# Design review: an antibody Fv against a Streptomyces DNA primase/helicase

The starting design is an antibody Fv set against a Streptomyces DNA primase/helicase, whose sequence here may represent a single domain. All structures and binding outcomes below are computed predictions, with none measured.

Target: MGRFVSEVCALGPALRAEQTRLHAAYREWCRAEGVHPVSSRALAARIRETVGLASPKAMVLSRQRTYYPGIGLPAAGEAA

Starting design: VH: QVQLQQWGAGLLKPSETLSLTCGVYGESIRYNTLSWVRQPPGKRLEWIGEIKGGGSTNYHPSLKSRVTISLDMSKNQFSLNLTSVTAADTAVYFCAREESYTGMALSPWGQGTLVTVSS VL: DIQMTQSPSFVSASVGDRVTITCRASQGVGNLLAWYQQKPGKAPKLVIYAAKYLHSGVPSRFSGSGSGTEFTLTISSLQPEDFATYYCQHDLTIISFGQGTKLEIK

Modelled complex:
């Protein structure tokens, strides 16, 4: 459930992740781990809950892109 | 590490089309957000636009009518076309990538290409 | 459109000096503010993101502060390699850069 967030993502006020990129990373993580992915709608709701957003309208819009605030998607090693 | 290298013709006549290509090495562009930025001699940096791996684009409003940014997934490259150039388009052109860890700011950048439009 | 205005336009300083550069946005940009260093003939290099966090590999003598409309970049003890032009950048609406601050050796 929260394994994708705990294993792949970082939480912090200085971070954001573009929505479609985060969802694609989640699907790739599920494939690699042999986990059946939840729907994009369900994933979005879980990510918003994790970062404390009250509604979809609290997503960050920048350059016509939609971002989850408070979560980052490091490269494969997160240290890179 | 991820590197960007860029190429294209650097000397144009007015009304021609500027065409530059940037190769991304060390990772797939599939999940990147990729930008073109230019810098006229002695002036500030000007963002031209961006494309993400799904092909969705976002352009600076002042250039939107003349700009096309495209992907080539098979070559792991993206390109800039700017039509109907004038002397005002003379600048160093850079490709750059949205920093992937933070989702903010641009890193790394290509080496830059000076494009001169003759008067 | 959000204008980014830097001050001063030029700084003349010596190795070892402490230098502060200011960036002002015409509207609040939250913490969506980055700082870049650019040397002649080179591409910009990212120094600070999200107003105050160092990009990987940037020396700790660099620091950033501010939020909303006013931001600063500080170099606590200048080194010879720090002489360059510095740009602030926001990406709230589009990506837009300040006009730059040139840091020159005295």

Numbering is sequential along each chain rather than by an antibody scheme. Residues marked heavy or light belong to the binder.

The heavy CDR-H3 loop lies along target L15 and R16, with heavy T102 and G103 hydrogen-bonding through their backbones to the latter. Heavy E50, heavy E98 and light D91 form salt bridges among target R16, R63 and R65. Further out, heavy Y31 rests against a target helix at A24 and E28, while light Y49 and Y53 cover target A14.

Each trial mutates the best design so far, called the reference, and is compared with it.

## Trial 1: heavy S100W + light Y49R + light Y53T

I read heavy S100W + light Y49R + light Y53T as a loss for predicted binding. In the reference, heavy S100 bonds through its backbone to target R21, and both light tyrosines lie against target A14. The variant cannot be placed reliably, so its contacts are unknown. Added bulk in CDR-H3 or lost aromatic cover over the alanine could be responsible.

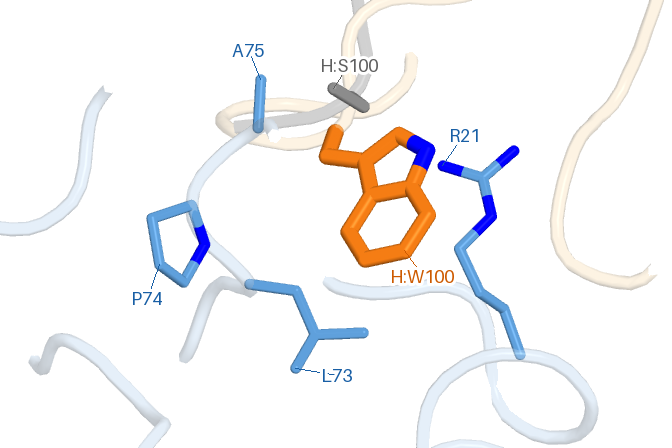
Heavy S100W near target R21, L73, P74 and A75, with the old side chain gray, the new one orange and target residues blue. Each close-up shows one of several predicted models, with close polar atoms joined by dashes; the text counts only contacts that most of the models share.

## Trial 2: heavy Y31F + heavy T102P + light L32I

The binder carrying heavy Y31F + heavy T102P + light L32I is predicted to underperform the reference. Its position on the target is uncertain. Proline removes a backbone NH where heavy T102 pairs with target R16, which makes it a plausible cause. However, the mutations at heavy Y31, against the target helix, and light L32, grazing target R16, cannot be cleared.

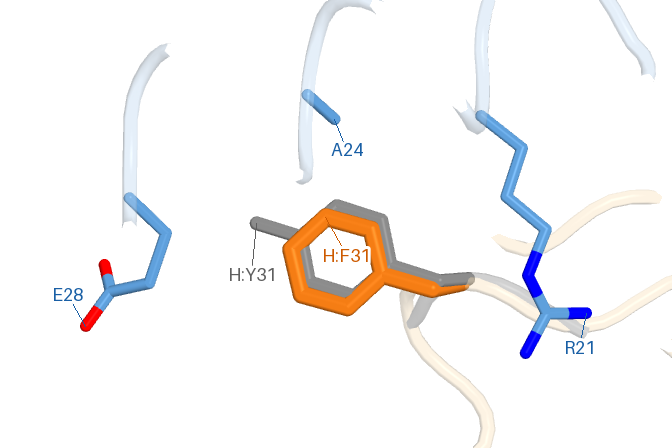
Heavy Y31F with target R21, A24 and E28.

## Trial 3: heavy T102N

Heavy T102N weakens predicted binding. Threonine touches target L15 while its backbone pairs with target R16, and with asparagine no dependable pose emerges. Threonine's branched side chain favors an extended backbone and offers a methyl group to the leucine. Asparagine lacks both features, which may explain the result.

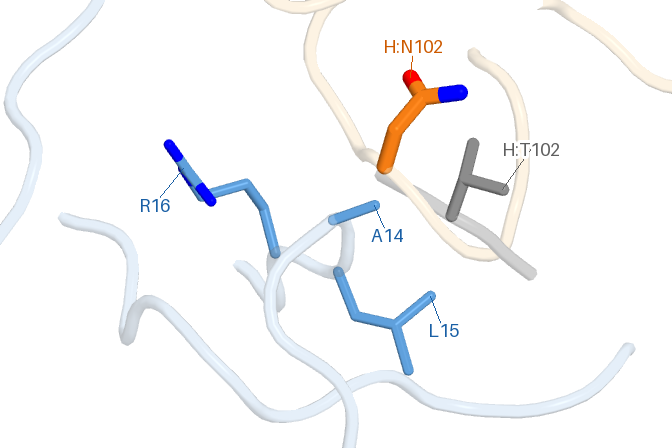
Heavy T102N with target A14, L15 and R16.

## Trial 4: light Y53K

As I see it, light Y53K is a setback for modelled binding. The CDR-L2 tyrosine lies against target A14, whereas the lysine variant has no trustworthy placement. A flexible, charged chain is probably a poor substitute for a flat ring over this small nonpolar residue.

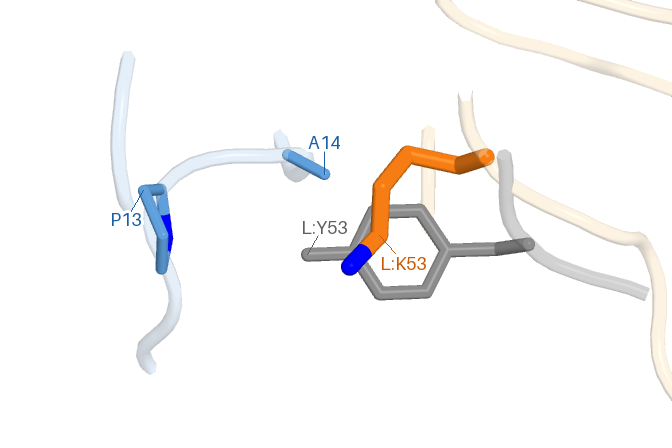
Light Y53K with target P13 and A14.

## Trial 5: heavy E50W + heavy N58Y + light Y49R

With heavy E50W + heavy N58Y + light Y49R, the binder is expected to bind less well than the reference. Heavy E50 had bridged target R63 and R65, heavy N58 had bonded to the backbone of target R63, and light Y49 had touched target A14. The new arrangement is unresolved. Losing an acid between arginines looks costly, though this trial does not isolate it.

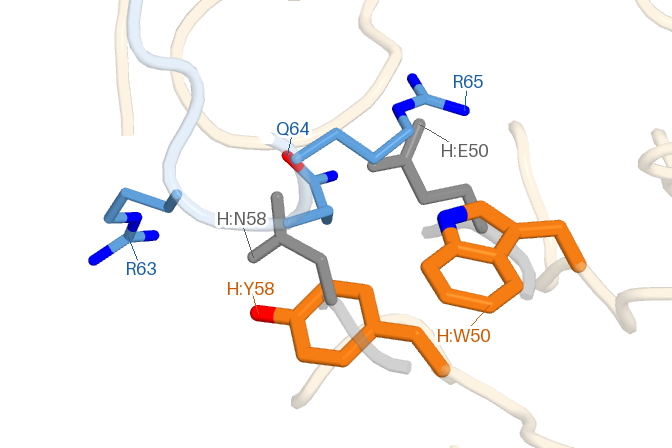
Heavy E50W + heavy N58Y with target R63, Q64 and R65.

## Trial 6: heavy K52N

Heavy K52N greatly improves predicted binding. The CDR-H2 lysine formed a salt bridge with target E18 and a hydrogen bond to target T20, but it also held a positive charge close to target R65. Asparagine hydrogen-bonds to target E18 and still lies against the arginine, now without the repulsion. Relieving that repulsion appears to be worth more than the salt bridge. This variant becomes the reference.

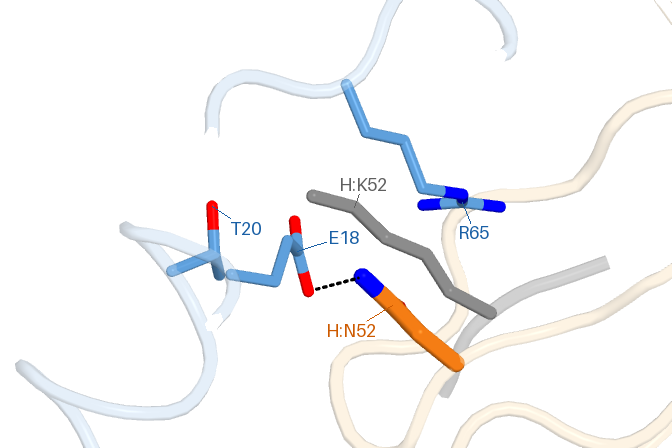
Heavy K52N with target E18, T20 and R65.

## Trial 7: heavy G103N

Heavy G103N counts as a loss for computed binding. Asparagine preserves the glycine's backbone bond to target R16, adds further contact with that residue and hydrogen-bonds to target R21. Heavy Y31 also gains a bond to target E28, while heavy E98 loses its packing against target Y67. The added contacts do not explain the decline, though the larger side chain may crowd the loop.

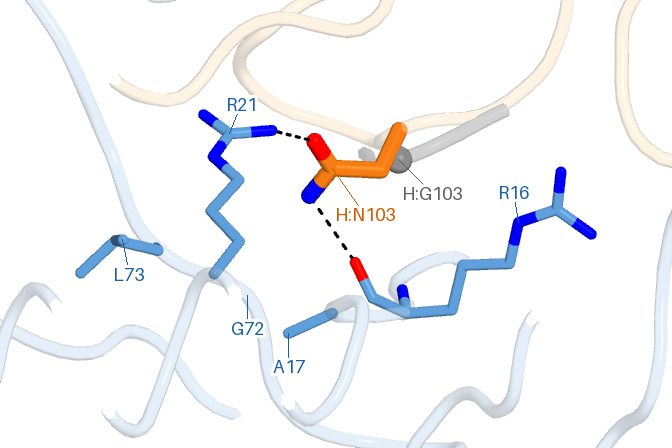
Heavy G103N with target R16, A17 and R21.

## Trial 8: heavy E98D + heavy S100Y + heavy M104T

The binder carrying heavy E98D + heavy S100Y + heavy M104T falls far below the reference in predicted binding. The reference's heavy E98 bridges target R16 and R63 and bonds to target Y67. The shorter aspartate keeps target R63 but trades the others for target R21. Heavy Y100 spreads across target L73 through A76, while heavy T104 gives up methionine's packing against target L15 and R16.

Heavy T102 also loses its hold on those same residues. The new outer contacts seem unable to make up for a disturbed center.

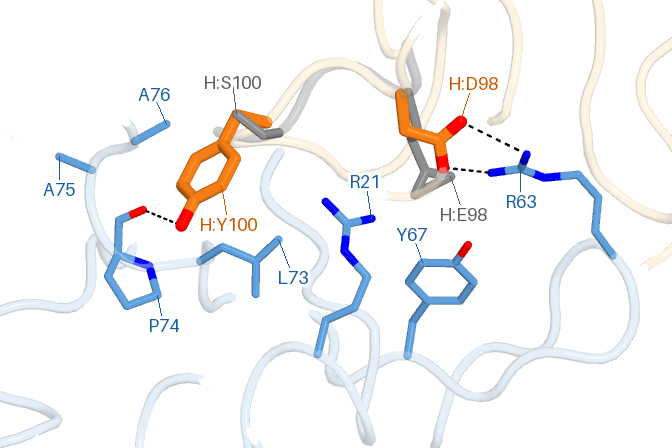
Heavy E98D + heavy S100Y with target R21, R63, Y67 and L73 through A76.

## Trial 9: heavy E98S

Heavy E98S reduces predicted binding. Serine only brushes target R63, giving up the glutamate's salt bridges and its contact with target Y67. Backbone bonding to target R16 moves from heavy T102 and G103 to heavy Y101, and heavy T102 leaves target L15. This single mutation suggests that the glutamate both balances the arginines and keeps CDR-H3 in register.

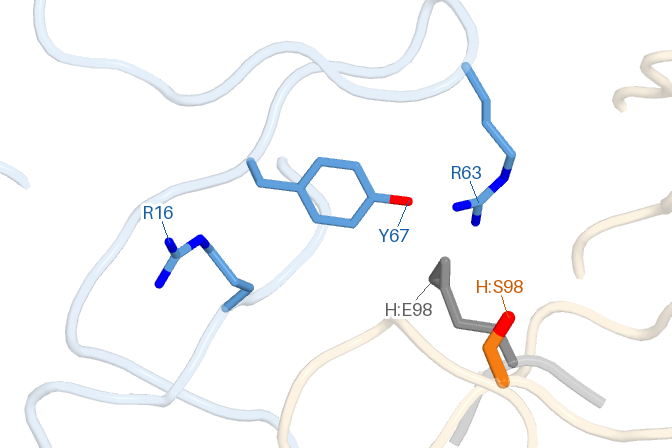
Heavy E98S with target R16, R63 and Y67.

## Trial 10: heavy N52G + heavy Y101F + light D91E

I read heavy N52G + heavy Y101F + light D91E as a gain for predicted binding. Glycine drops the bond to target E18 and makes only faint contact with target R65. Phenylalanine occupies the same nonpolar patch as tyrosine did, formed by target A10, L15 and P74. Light E91, in CDR-L3, retains the salt bridges to target R16 and R63 and its backbone bond to target S62, but loses the side-chain bond to that serine and the packing against target R63.

Elsewhere, heavy Y31 reaches target R21, light Y49 bonds to the backbone of target A14, and heavy E99 approaches the like-charged target E78. The contacts single out no cause for the gain. All three mutations carry forward in the new reference.

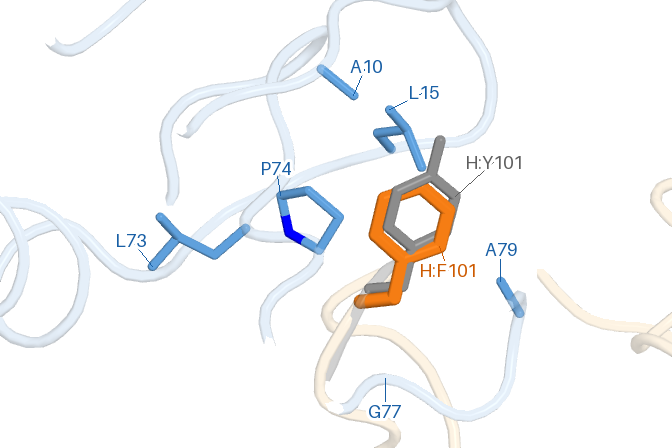
Heavy Y101F with target A10, L15, L73 and P74.

## Trial 11: heavy S100A + heavy F101Y + light Y53I

With heavy S100A + heavy F101Y + light Y53I, the binder is modelled to underperform the reference. Alanine keeps the backbone bond to target R21 and adds contact with target A75, and the restored tyrosine meets the same residues as phenylalanine. Light I53 touches target A14 but no longer covers target P13, and light Y49 loses its hydrogen bond. Thinner coverage there would fit the earlier lysine result, although the mutations cannot be separated.

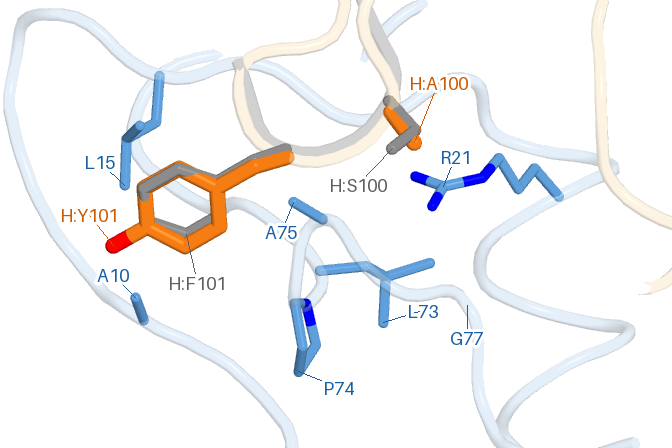
Heavy S100A + heavy F101Y with target A10, L15, R21, P74 and A75.

## Trial 12: heavy E27Y

Heavy E27Y leaves predicted binding about the same. The CDR-H1 glutamate only skims target A76. Tyrosine hydrogen-bonds to target R21 and rests against target A75, and heavy Y31 gains a bond to target E28. Such peripheral contacts may do little more than replace interactions with water. The mutation is not kept.

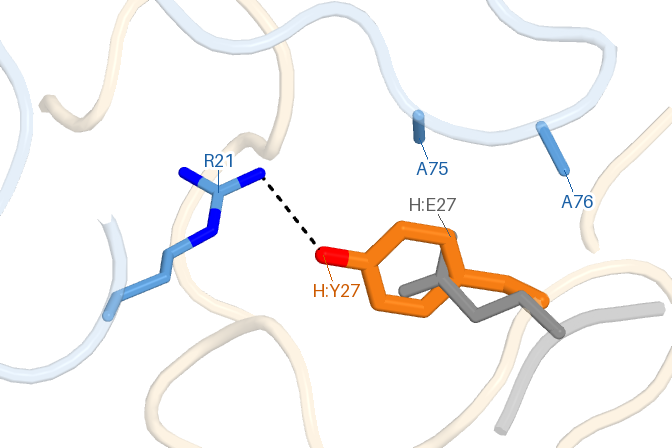
Heavy E27Y with target R21, A75 and A76.

## Trial 13: heavy G52W + heavy R97N + heavy E98V

To my eye, heavy G52W + heavy R97N + heavy E98V is a large loss for computed binding. Tryptophan lies against target R65, but that arginine loses its salt bridge to heavy E50 and its bond to the heavy S56 backbone. Heavy N97 abandons the salt bridge with target E78, and heavy V98 replaces the glutamate's network with a slight touch on target R63. So much charge pairing disappears that no single mutation can take the blame.

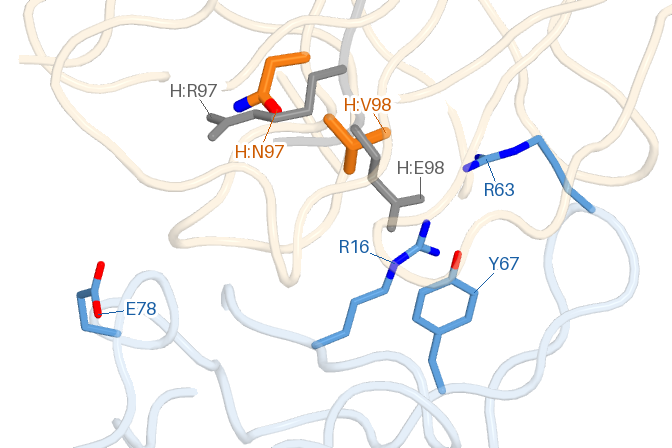
Heavy R97N + heavy E98V with target R16, R63, Y67 and E78.

## Trial 14: heavy E27Q + heavy R97Y + heavy E99R

The binder carrying heavy E27Q + heavy R97Y + heavy E99R is predicted to bind far less well than the reference. Glutamine picks up target A75, while heavy Y97 loses the salt bridge to target E78. Heavy R99 removes a repulsion with that glutamate, yet only grazes target E78 through A80 and forms no replacement bridge. Packing also lapses between heavy E98 and target Y67, and between heavy T102 and target L15. Moving the positive charge along the loop apparently fails to reproduce its role.

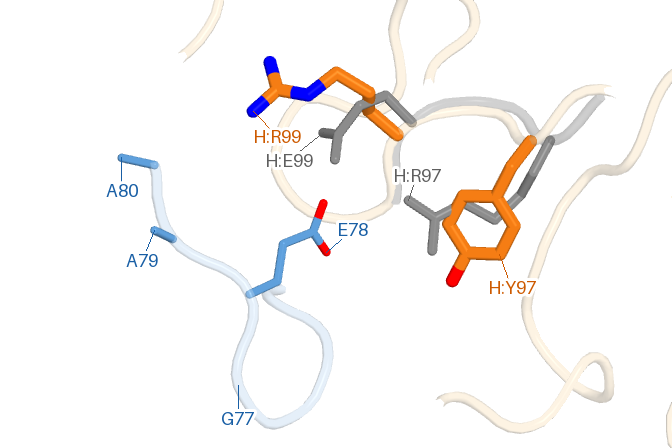
Heavy R97Y + heavy E99R with target G77, E78, A79 and A80.

## Trial 15: light L32A

Light L32A weakens predicted binding. This CDR-L1 leucine makes only glancing contact with target R16, V60, L61 and S62, and alanine makes none that lasts. Heavy E98 also loses its salt bridge to target R16. The leucine may therefore help hold the arginine in place, a larger role than its direct contacts suggest.

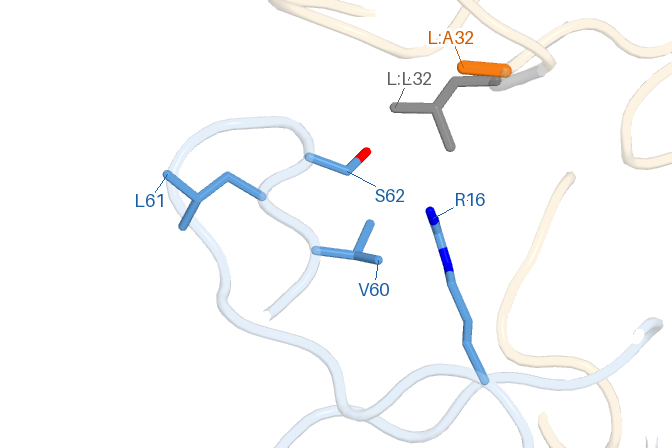
Light L32A with target R16, V60, L61 and S62.

## Trial 16: heavy E27Q + heavy E98Q + heavy S100I

I count heavy E27Q + heavy E98Q + heavy S100I as a major loss for modelled binding. Heavy Q27 stays peripheral. Heavy Q98 keeps the hydrogen bond to target Y67 but, being neutral, forms no salt bridges. Heavy I100 gains contact with target A75 and loses the backbone bond to target R21, while heavy F101 slips off target A10. The result is consistent with a need for charge as well as length at heavy 98, though the other mutations may contribute.

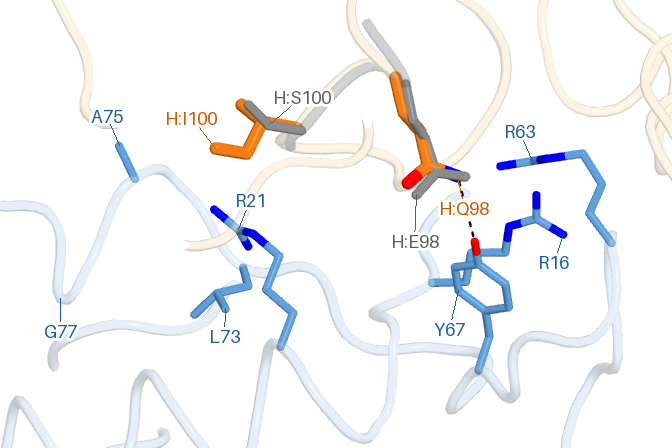
Heavy E98Q + heavy S100I with target R16, R21, R63, Y67 and A75.

## Trial 17: heavy E50I + heavy R97G + heavy T102Q

With heavy E50I + heavy R97G + heavy T102Q, the binder is expected to fall far short of the reference. No credible pose is available to interpret. The mutations remove the acid between target R63 and R65, the partner of target E78, and the threonine against target L15. Any of these could matter.

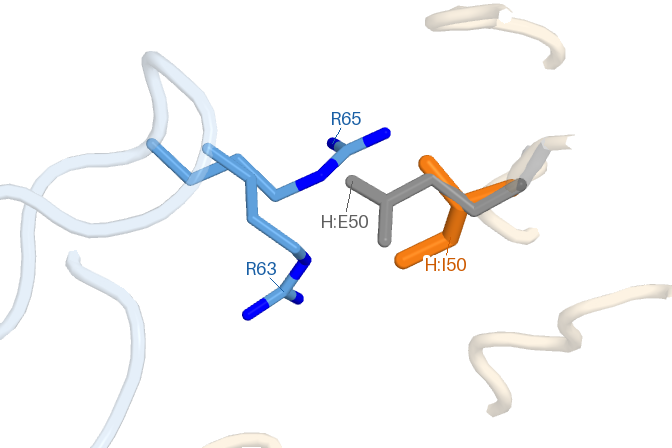
Heavy E50I with target R63 and R65, shown with the variant laid onto the reference's pose.

## Trial 18: heavy G103S

Heavy G103S has essentially no effect on predicted binding. Serine preserves the backbone bond to target R16, adds a bond to that residue's backbone and another to target R21, and nestles against target R16 and Y67. Asparagine made similar bonds in an earlier reference and fared worse, so small size may matter more here than extra bonding. Glycine stays.

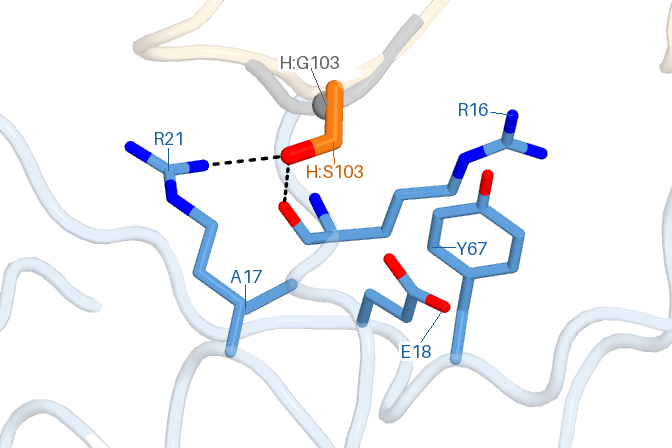
Heavy G103S with target R16, R21 and Y67.

## The resulting design

The best design overall comes from trial 10 and differs from the start by heavy K52G + heavy Y101F + light D91E. It has a confidently modelled interface and is predicted to bind far better than the starting design.

Final design: VH: QVQLQQWGAGLLKPSETLSLTCGVYGESIRYNTLSWVRQPPGKRLEWIGEIGGGGSTNYHPSLKSRVTISLDMSKNQFSLNLTSVTAADTAVYFCAREESFTGMALSPWGQGTLVTVSS VL: DIQMTQSPSFVSASVGDRVTITCRASQGVGNLLAWYQQKPGKAPKLVIYAAKYLHSGVPSRFSGSGSGTEFTLTISSLQPEDFATYYCQHELTIISFGQGTKLEIK

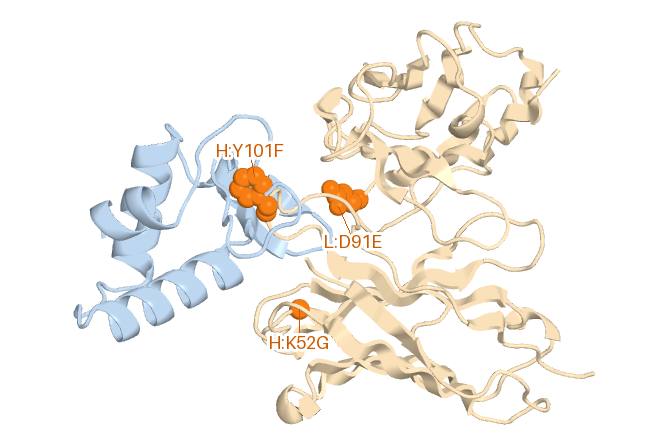
The whole final complex, with the target pale blue, the binder pale orange and the side chains that differ from the start as orange spheres.

## What this target wants

The predictions favor acids facing target R16, R63 and R65, supplied by glutamates at heavy 50, heavy 98 and light 91. The case is clearest for heavy E98, where every replacement tried belongs to a poorer variant and serine alone is enough to do harm. Beside target R65, heavy 52 does best small and uncharged. Heavy R97 is worth keeping opposite target E78, although it was only mutated in combinations.

Along target L15 and R16, the predictions favor threonine at heavy 102 and glycine or serine at heavy 103, with their backbone bonds intact. The best design surrounds these with nonpolar support: heavy F101 against target A10, L15 and P74, heavy M104 and light L32 beside target R16, and light Y49 and Y53 over the target P13 and A14 loop.

The changes to avoid, on these predictions, are lysine at heavy 52 or light 53, asparagine at heavy 102 or 103, and alanine at light 32. Extra contacts around target A75 bring no predicted gain in any variant tried, so preserving the central charge pairing and the CDR-H3 backbone register comes first.